# Nanobody design against a Bacillaceae four helix bundle protein

Target sequence: MTKVENFRSFNLYNRSTDLTMTVRQATNIYKANLTEQEISILNKNAVIIPKKIAAAISQVNMKERFKKLNEAKSTLIQLEMIMLELKKRKKIDEQSWREVDDYLMEVMKLLNGYFSWISRRKPKSK

Starting nanobody, numbered sequentially: QVQLQESGGGLVQAGGSLRLSCAASGNTVSDYSVGWYRQAPGKEREFVAAIALNGRIYYADSVKGRFTISRDNAKNTVYLQMNSLKPEDTAVYYCASILLDYWGQGTQVTVSS

The two are predicted to dock like this:
């Protein structure tokens, strides 16, 4: 792994763990407003994101790496949709929603940047 | 209680088009985010497209430019327009609300070469 790839992958992974922590903090603050199902699906989606990113980064096969990155992207999308619904239902306040959404958008940006970067590293043409 | 019902699946030749519908009952479809997922035989269910509460739209990279998700609030329905279909698009397609854990029964899409 090159120095540039190491920096990108560590940054992506670290920001995804920050996202997990932020979601858990919001869940804990608003626990009384949330059902058991809502708590469960928030925690599940938040924890899975850094796991899928770590799995993708460690994958040597590029086809499998792209597959794992797409799974992480899909989980980020689901988490954003969950957070929007909770905000609309007034189960979390606007400030807490925005803090989580800011981390979500940052992780998505880094994930898409990593996608673009590794795609440009395609094997040399014959 | 929300119920989701998919329709519009079928057999189509490669390069063809289909429009899937996800009709909601029991709640207003604009009150929650709706996603489309698909599962081919022997594979895990995978994300296809979603329309979030705020109108933001997401696509899996494998379907971008070919599929279009939309929502018709008057009909309480979410649509997936599928163009330029490929054999690898063959799957059972499900619509779902993830937060509410509501899933439709699925509609089969088969793309022949």
């Amino acid at each position: 792994m090159t120095k540039v790839e190491n920096f990108r992958s560590f940054n992506l992974y670290n920001r995804s763990t920050d996202l997990t922590m932020t979601v858990r903090q919001a869940t804990n603050i608003y626990k009384a407003n949330l059902t058991e199902q809502e708590i469960s699906i928030l925690n599940k989606n938040a924890v899975i994101i850094p796991k899928k990113i770590a799995a993708a980064i460690s994958q040597v096969n590029m086809k499998e790496r792209f597959k794992k990155l797409n799974e992480a992207k899909s989980t980020l999308i689901q988490l954003e949709m969950i957070m929007l619904e909770l905000k609309k239902r007034k189960k979390i306040d606007e400030q807490s929603w925005r803090e989580v959404d800011d981390y979500l958008m940052e992780v998505m940006k880094l994930l898409n940047g990593y996608f673009s970067w590794i795609s440009r590293r395609k094997p040399k043409s014959k | 209680q929300v119920q989701l019902q998919e329709s519009g699946g079928g057999l189509v030749q490669a390069g063809g088009s289909l429009r899937l519908s996800c009709a909601a009952s029991g709640n207003t479809v604009s009150d929650y985010s709706v996603g489309w997922y698909r599962q081919a035989p022997g594979k895990e269910r995978e994300f296809v497209a979603a329309i979030a509460l705020n109108g933001r739209i997401y696509y899996a990279d494998s379907v971008k430019g070919r599929f279009t998700i939309s929502r018709d609030n008057a009909k309480n329905t979410v649509y997936l327009q599928m163009n330029s279909l490929k054999p690898e698009d063959t799957a059972v397609y499900y619509c779902a609300s993830i937060l509410l854990d509501y899933w439709g029964q699925g509609t089969q899409v088969t793309v022949s070469s």

All structures and binding effects described here were computed, not measured.

## The CDR loops and the target's helices

Step 1 made p.Ser30Pro, p.Asn54Thr and p.Leu100Asn in the nanobody. Ser30 had a backbone hydrogen bond to target Lys88, Asn54 lay against target Leu84, and Leu100 grazed the surface. The variant was a far poorer predicted binder than the starting baseline. Pro30 and Asn100 made no lasting contact and Thr54 only brushed Leu84; proline may also have distorted CDR1.

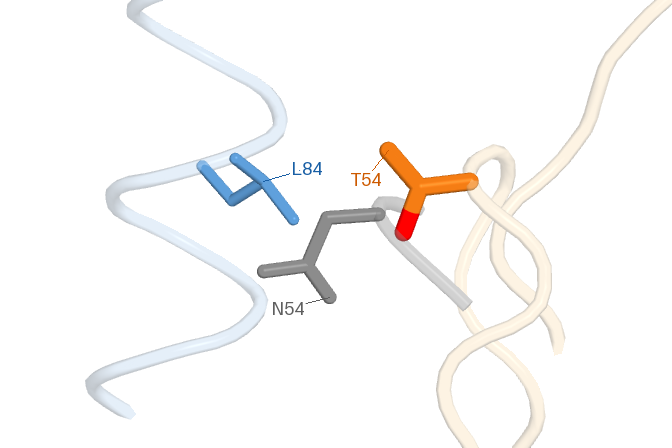
Mutation p.Asn54Thr near target Leu84, with the old side chain gray, the new orange and the target blue. Here and below, any dashes link polar atoms that lie close in one sampled model; some don't hold up in repeat predictions, and the text doesn't count them.

Step 2 combined p.Ala50Arg, p.Arg56Pro and p.Leu99Ser. On the target, Ala50 had touched Met81, Arg56 had paired with Glu80, and Leu99 had covered Ile82, Glu85 and Leu86. A much poorer predicted binder resulted, with no reliable pose. Crowding Met81 with a long, charged side chain was one plausible cause.

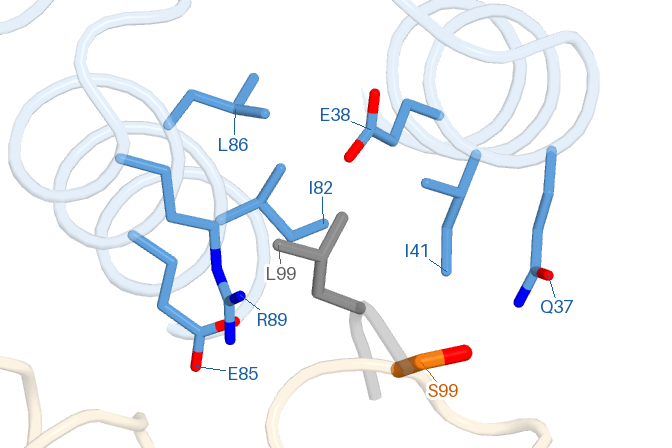
Mutation p.Leu99Ser, overlaid on the baseline pose, near target Ile82, Glu85 and Leu86.

Step 3 introduced p.Leu53Ile, p.Tyr58Arg and p.Leu99Phe. Leu53 had rested on target Leu84, Glu85 and Lys88, Tyr58 had touched Ile77 and hydrogen-bonded to Glu80, and Leu99 had sat over Ile82 and Leu86. This was a better predicted binder and became the baseline. Ile53 kept the same neighbors, Arg58 formed a salt bridge with Glu80, and Phe99 extended to target Glu38 and Ile41. Charge pairing and wider nonpolar contact could both have helped.

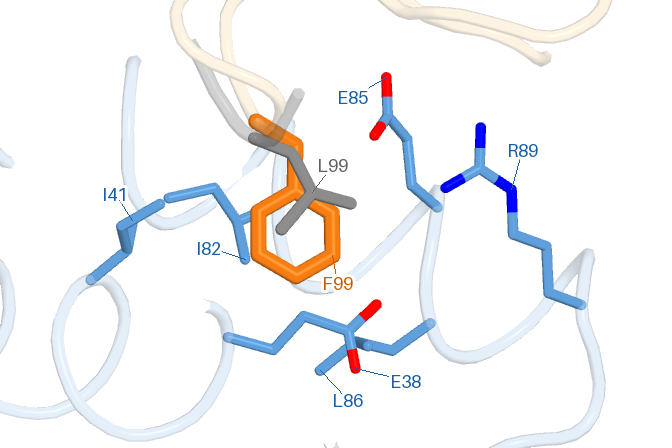
Mutation p.Leu99Phe among target Glu38, Ile41, Ile82 and Leu86.

Step 4 paired the reversion p.Arg58Tyr with p.Ile98Glu. Arg58 had bridged to target Glu80, while Ile98 had contacted Gln78 and Met81. The pair gave a far poorer predicted binder that could not be placed with confidence. Besides the loss of the salt bridge, a carboxylate beside nonpolar Met81 was probably costly.

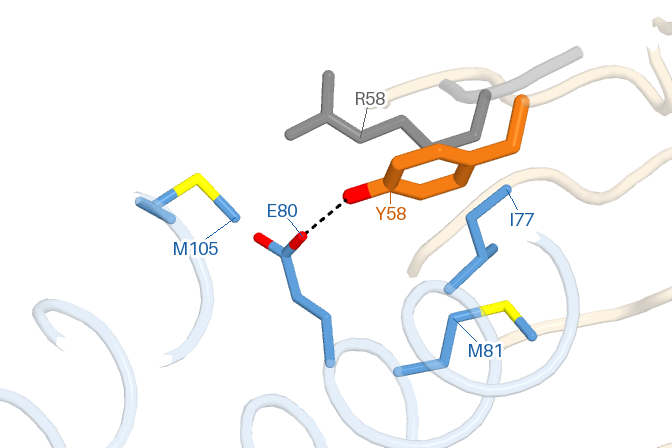
Mutation p.Arg58Tyr near target Ile77, Glu80 and Met81.

Step 5 tried p.Arg58Tyr with p.Tyr32Gln and p.Asn54Ser. Arg58 had Glu80 as its charged partner, Tyr32 skimmed target Glu85 and Arg89, and Asn54 met Leu84. The design was a much poorer predicted binder. Tyr58 touched Glu80 without a charge pair, Ser54 hardly reached Leu84, and binder Ser33 and Ala52 left Met81. Both reversions therefore pointed toward arginine at 58, though neither isolated it.

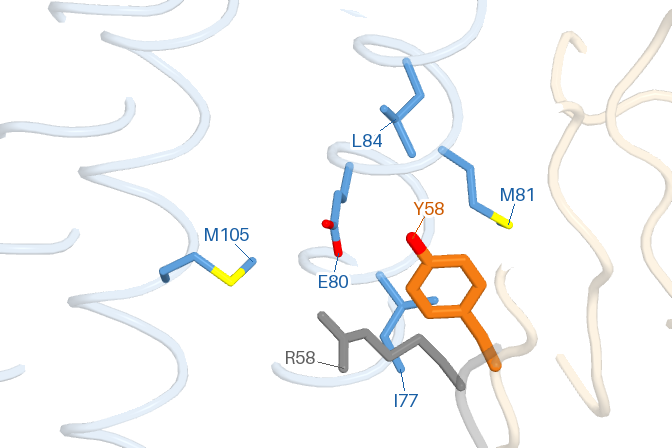
Mutation p.Arg58Tyr beside target Ile77, Glu80, Met81 and Leu84.

Step 6 comprised p.Tyr32Ile, p.Arg56His and p.Phe99Asn. Tyr32 had been peripheral, Arg56 had paired with target Glu80, and Phe99 had spanned Ile41, Ile82 and Leu86. The result was a comparable predicted binder, so the baseline stood. His56 hydrogen-bonded to Glu80, but Asn99 gave up nearly all of the ring's contacts. The contacts did not explain why that cost so little.

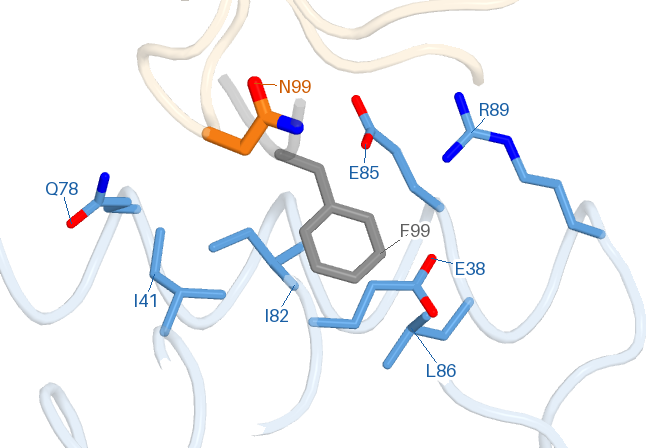
Mutation p.Phe99Asn near target Ile41, Gln78, Ile82 and Leu86.

## Around target Met81 and Glu85

Step 7 made p.Val29Ile and p.Ala52Leu. Val29 had no stable target contact, and Ala52 touched only Met81. The variant, a better predicted binder, was carried forward. Leu52 reached target Glu80, Met81 and Leu84, while Ile29 stayed off the interface. Binder Asp31 regained a salt bridge to Lys88 that step 3 had lost. Leucine likely filled space that alanine had left, although an indirect effect of Ile29 remained possible.

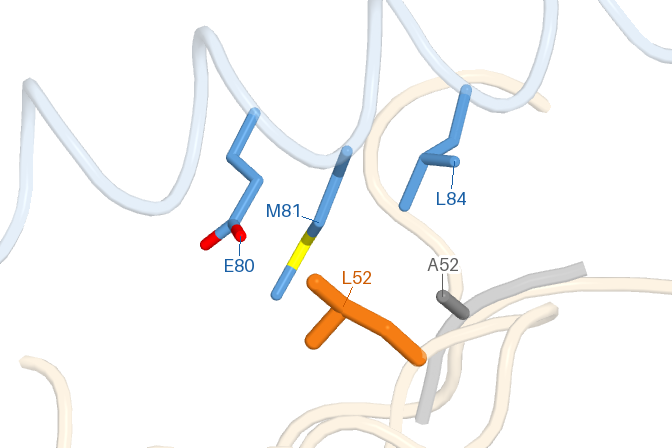
Mutation p.Ala52Leu against target Glu80, Met81 and Leu84.

Step 8 brought together p.Asp31Ile, p.Tyr32Asn and p.Ala50Glu. Asp31 had paired with target Lys88, while Tyr32 and Ala50 lightly brushed Glu85 and Met81, respectively. This produced a far poorer predicted binder with no dependable pose. Taken with step 2, it suggested that position 50 had little room for a long side chain of either charge.

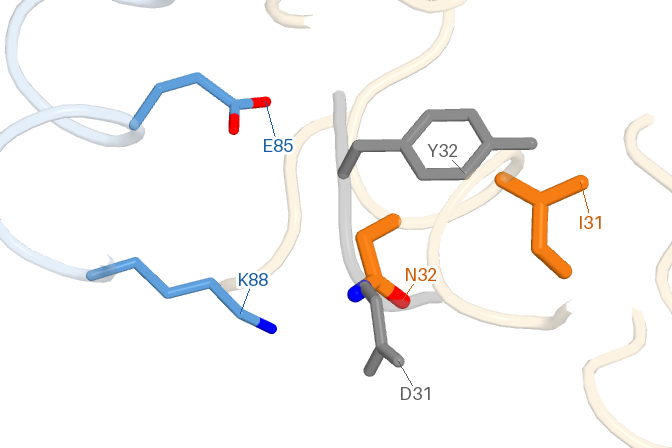
Mutations p.Asp31Ile and p.Tyr32Asn, overlaid on the baseline pose, near target Glu85 and Lys88.

Step 9 tested p.Tyr32Phe, p.Arg56His and p.Phe99His. Tyr32 had grazed target Glu85, Arg56 had bridged to target Glu80 and Asp101, and Phe99 had lain over Ile82 and Leu86. It was neither a better nor a poorer predicted binder, and was not kept. His56 lost contact with the target, whereas His99 retained most of the packing and hydrogen-bonded to Glu38 and Glu85. Gains and losses may have canceled, or Arg56 may have mattered little.

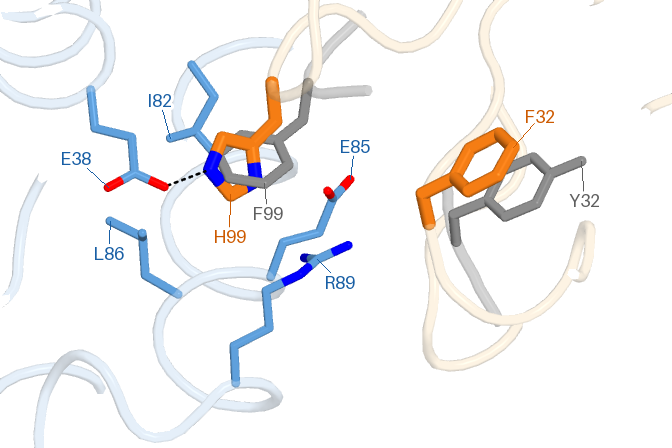
Mutations p.Phe99His and p.Tyr32Phe near target Glu38, Ile82, Glu85 and Arg89.

Step 10 applied p.Ser33Thr, p.Leu52Phe and p.Asn54Gln. Ser33 had touched target Met81 and Glu85, Leu52 had spanned Met81 and Leu84, and Asn54 had met Leu84. The design came out a much poorer predicted binder, its placement uncertain. All three side chains grew, which may have overfilled a snug patch.

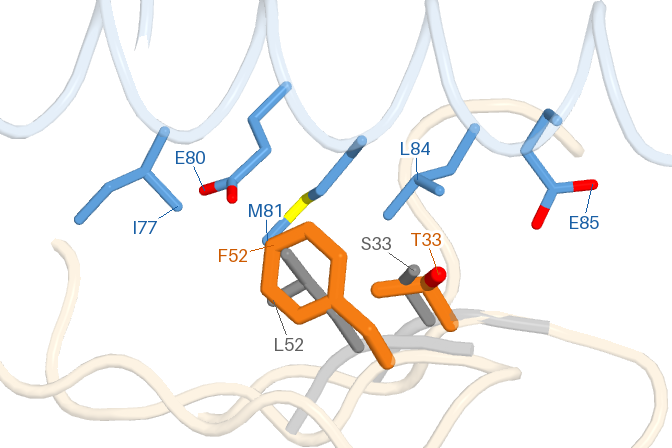
Mutations p.Leu52Phe and p.Ser33Thr around target Met81, Leu84 and Glu85.

Step 11 introduced p.Thr28Asp, p.Ile98Val and p.Leu100Arg. Thr28 had been off the interface, Ile98 had rested on target Gln78, and Leu100 had skimmed Arg89. These gave a better predicted binder and a new baseline. Val98 settled against target Met81, Ile82 and Glu85, and framework Tyr37 gained a hydrogen bond to Gln78. Asp28 and Arg100 made little or no contact, so closer seating of the smaller valine was a likely, though unisolated, explanation.

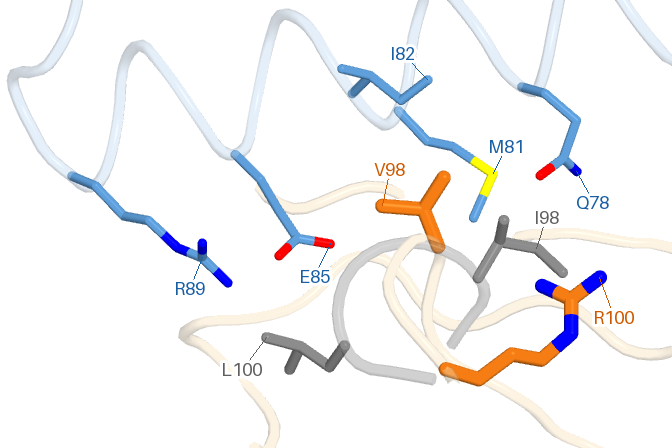
Mutations p.Ile98Val and p.Leu100Arg near target Gln78, Met81, Ile82 and Glu85.

Step 12 combined p.Leu52Arg and p.Arg56Asn. Leu52 had covered target Met81 and Leu84, and Arg56 had engaged target Glu80, Asp101 and Met105. A far poorer predicted binder emerged, lacking a trustworthy pose. Since histidine had twice been tolerated at 56, suspicion fell more on placing arginine against the nonpolar patch.

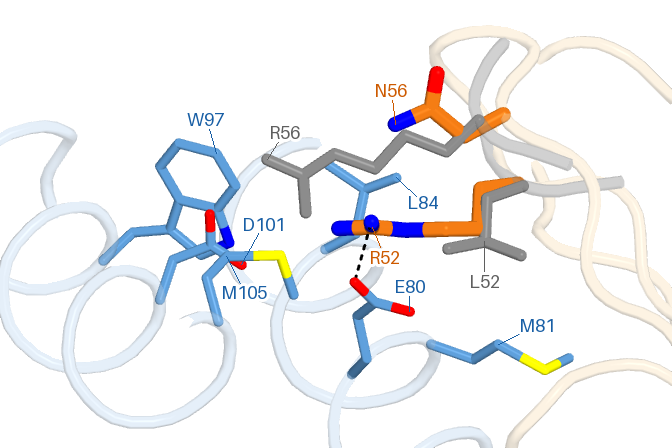
Mutations p.Leu52Arg and p.Arg56Asn near target Glu80, Met81, Leu84 and Asp101.

Step 13 made p.Ser33Asp and p.Asp101Glu. Ser33 had lain against target Met81, and the binder's own Asp101 had no persistent contact. The variant was a much poorer predicted binder, and no convincing pose was found. Asp33 would have put a negative charge beside Met81 and near target Glu85, probably an unfavorable setting.

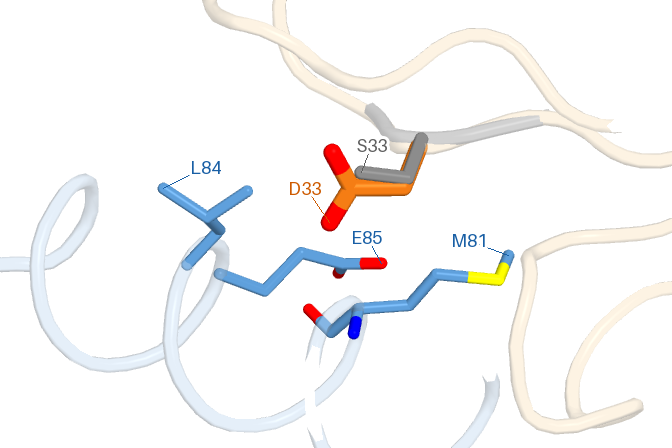
Mutation p.Ser33Asp, overlaid on the baseline pose, near target Met81, Leu84 and Glu85.

Step 14 joined p.Ser33Tyr with p.Phe99Ser. Ser33 had touched target Met81, and Phe99 had contacted Glu38, Ile41 and Glu85. Together they made a far poorer predicted binder. Tyr33 still met Met81, but Ser99 lost contact and the Tyr37 hydrogen bond to target Gln78 disappeared. Given the tolerance of Asn99 in step 6, bulk at 33 may have been the larger problem.

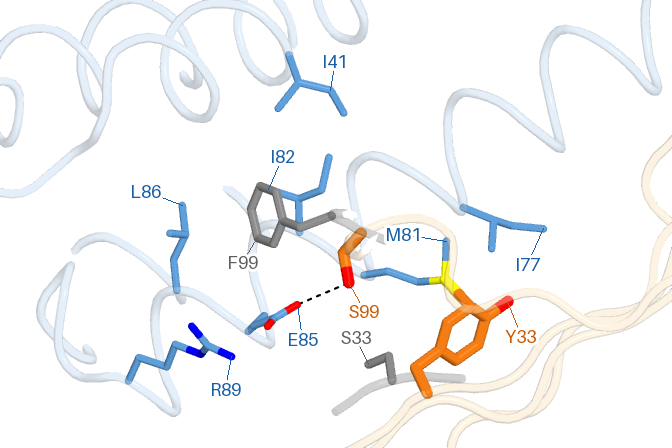
Mutations p.Phe99Ser and p.Ser33Tyr near target Ile41, Met81 and Glu85.

## The edge at target Lys88

Step 15 tested p.Ile53His and p.Asp101Ile. Ile53 had rested on target Leu84, Glu85 and Lys88, while binder Asp101 was off the interface. This was a poorer predicted binder. His53 lost Glu85, binder Asp31 exchanged its Lys88 salt bridge for a backbone hydrogen bond, and Ile101 touched nothing. A polar ring perhaps fitted this edge less well than an aliphatic side chain.

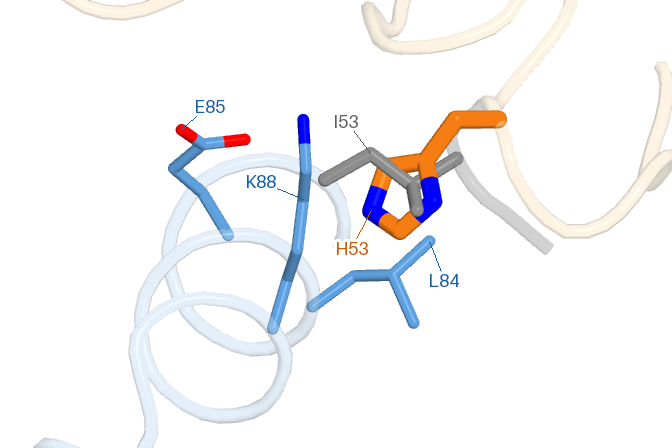
Mutation p.Ile53His beside target Leu84, Glu85 and Lys88.

Step 16 made p.Asp31Tyr and p.Arg100Lys. Asp31 had both touched and charge-paired with target Lys88, and Arg100 had brushed Gln78. The variant was about as good a predicted binder as the baseline, which was retained. Tyr31 lay against Lys88 and Lys100 made no lasting contact, suggesting that packing could stand in for the salt bridge.

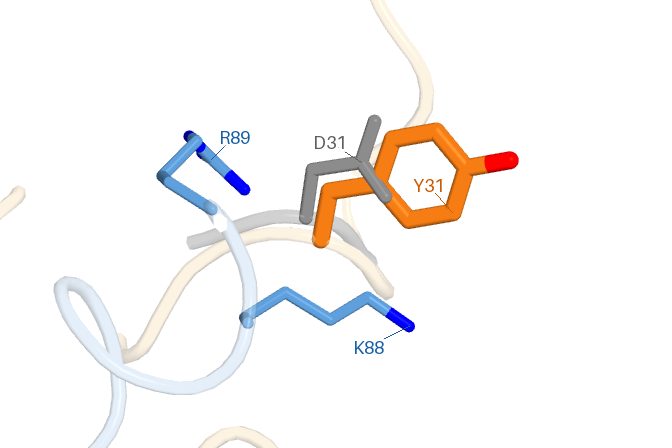
Mutation p.Asp31Tyr near target Lys88 and Arg89.

## The interface as a whole

The best design came from step 11 and carried the mutations of steps 3, 7 and 11. It was a far better predicted binder than the start, with a confidently modelled interface.

Final sequence: QVQLQESGGGLVQAGGSLRLSCAASGNDISDYSVGWYRQAPGKEREFVAAILINGRIRYADSVKGRFTISRDNAKNTVYLQMNSLKPEDTAVYYCASVFRDYWGQGTQVTVSS

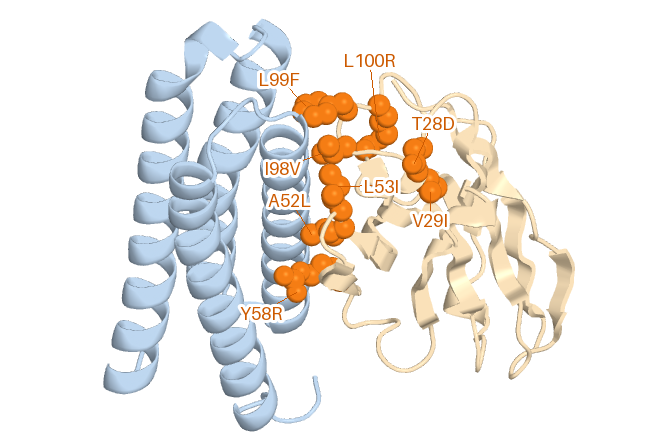
The final complex, with the target pale blue, the binder pale orange and side chains that differ from the start as orange spheres.

Every step changed several residues, so individual preferences remain inferences. The predictions favored covering target Met81, Ile82 and Leu84 with medium aliphatic side chains, namely binder Leu52, Ile53 and Val98, flanked by small Ser33 and Ala50 and by Asn54. They also favored arginine at binder position 58, facing target Glu80. Framework Phe47, Tyr37 and Asp61 added contacts with target Ile77, Gln78 and Lys73, respectively.

Other binder positions were more permissive. Phenylalanine at 99 reached target Ile41, but designs with histidine or asparagine there held level, as did those with His56 or Tyr31. The predictions argued most consistently against charge or extra bulk around target Met81, particularly at binder positions 33, 50 and 52, and also disfavored glutamate at 98.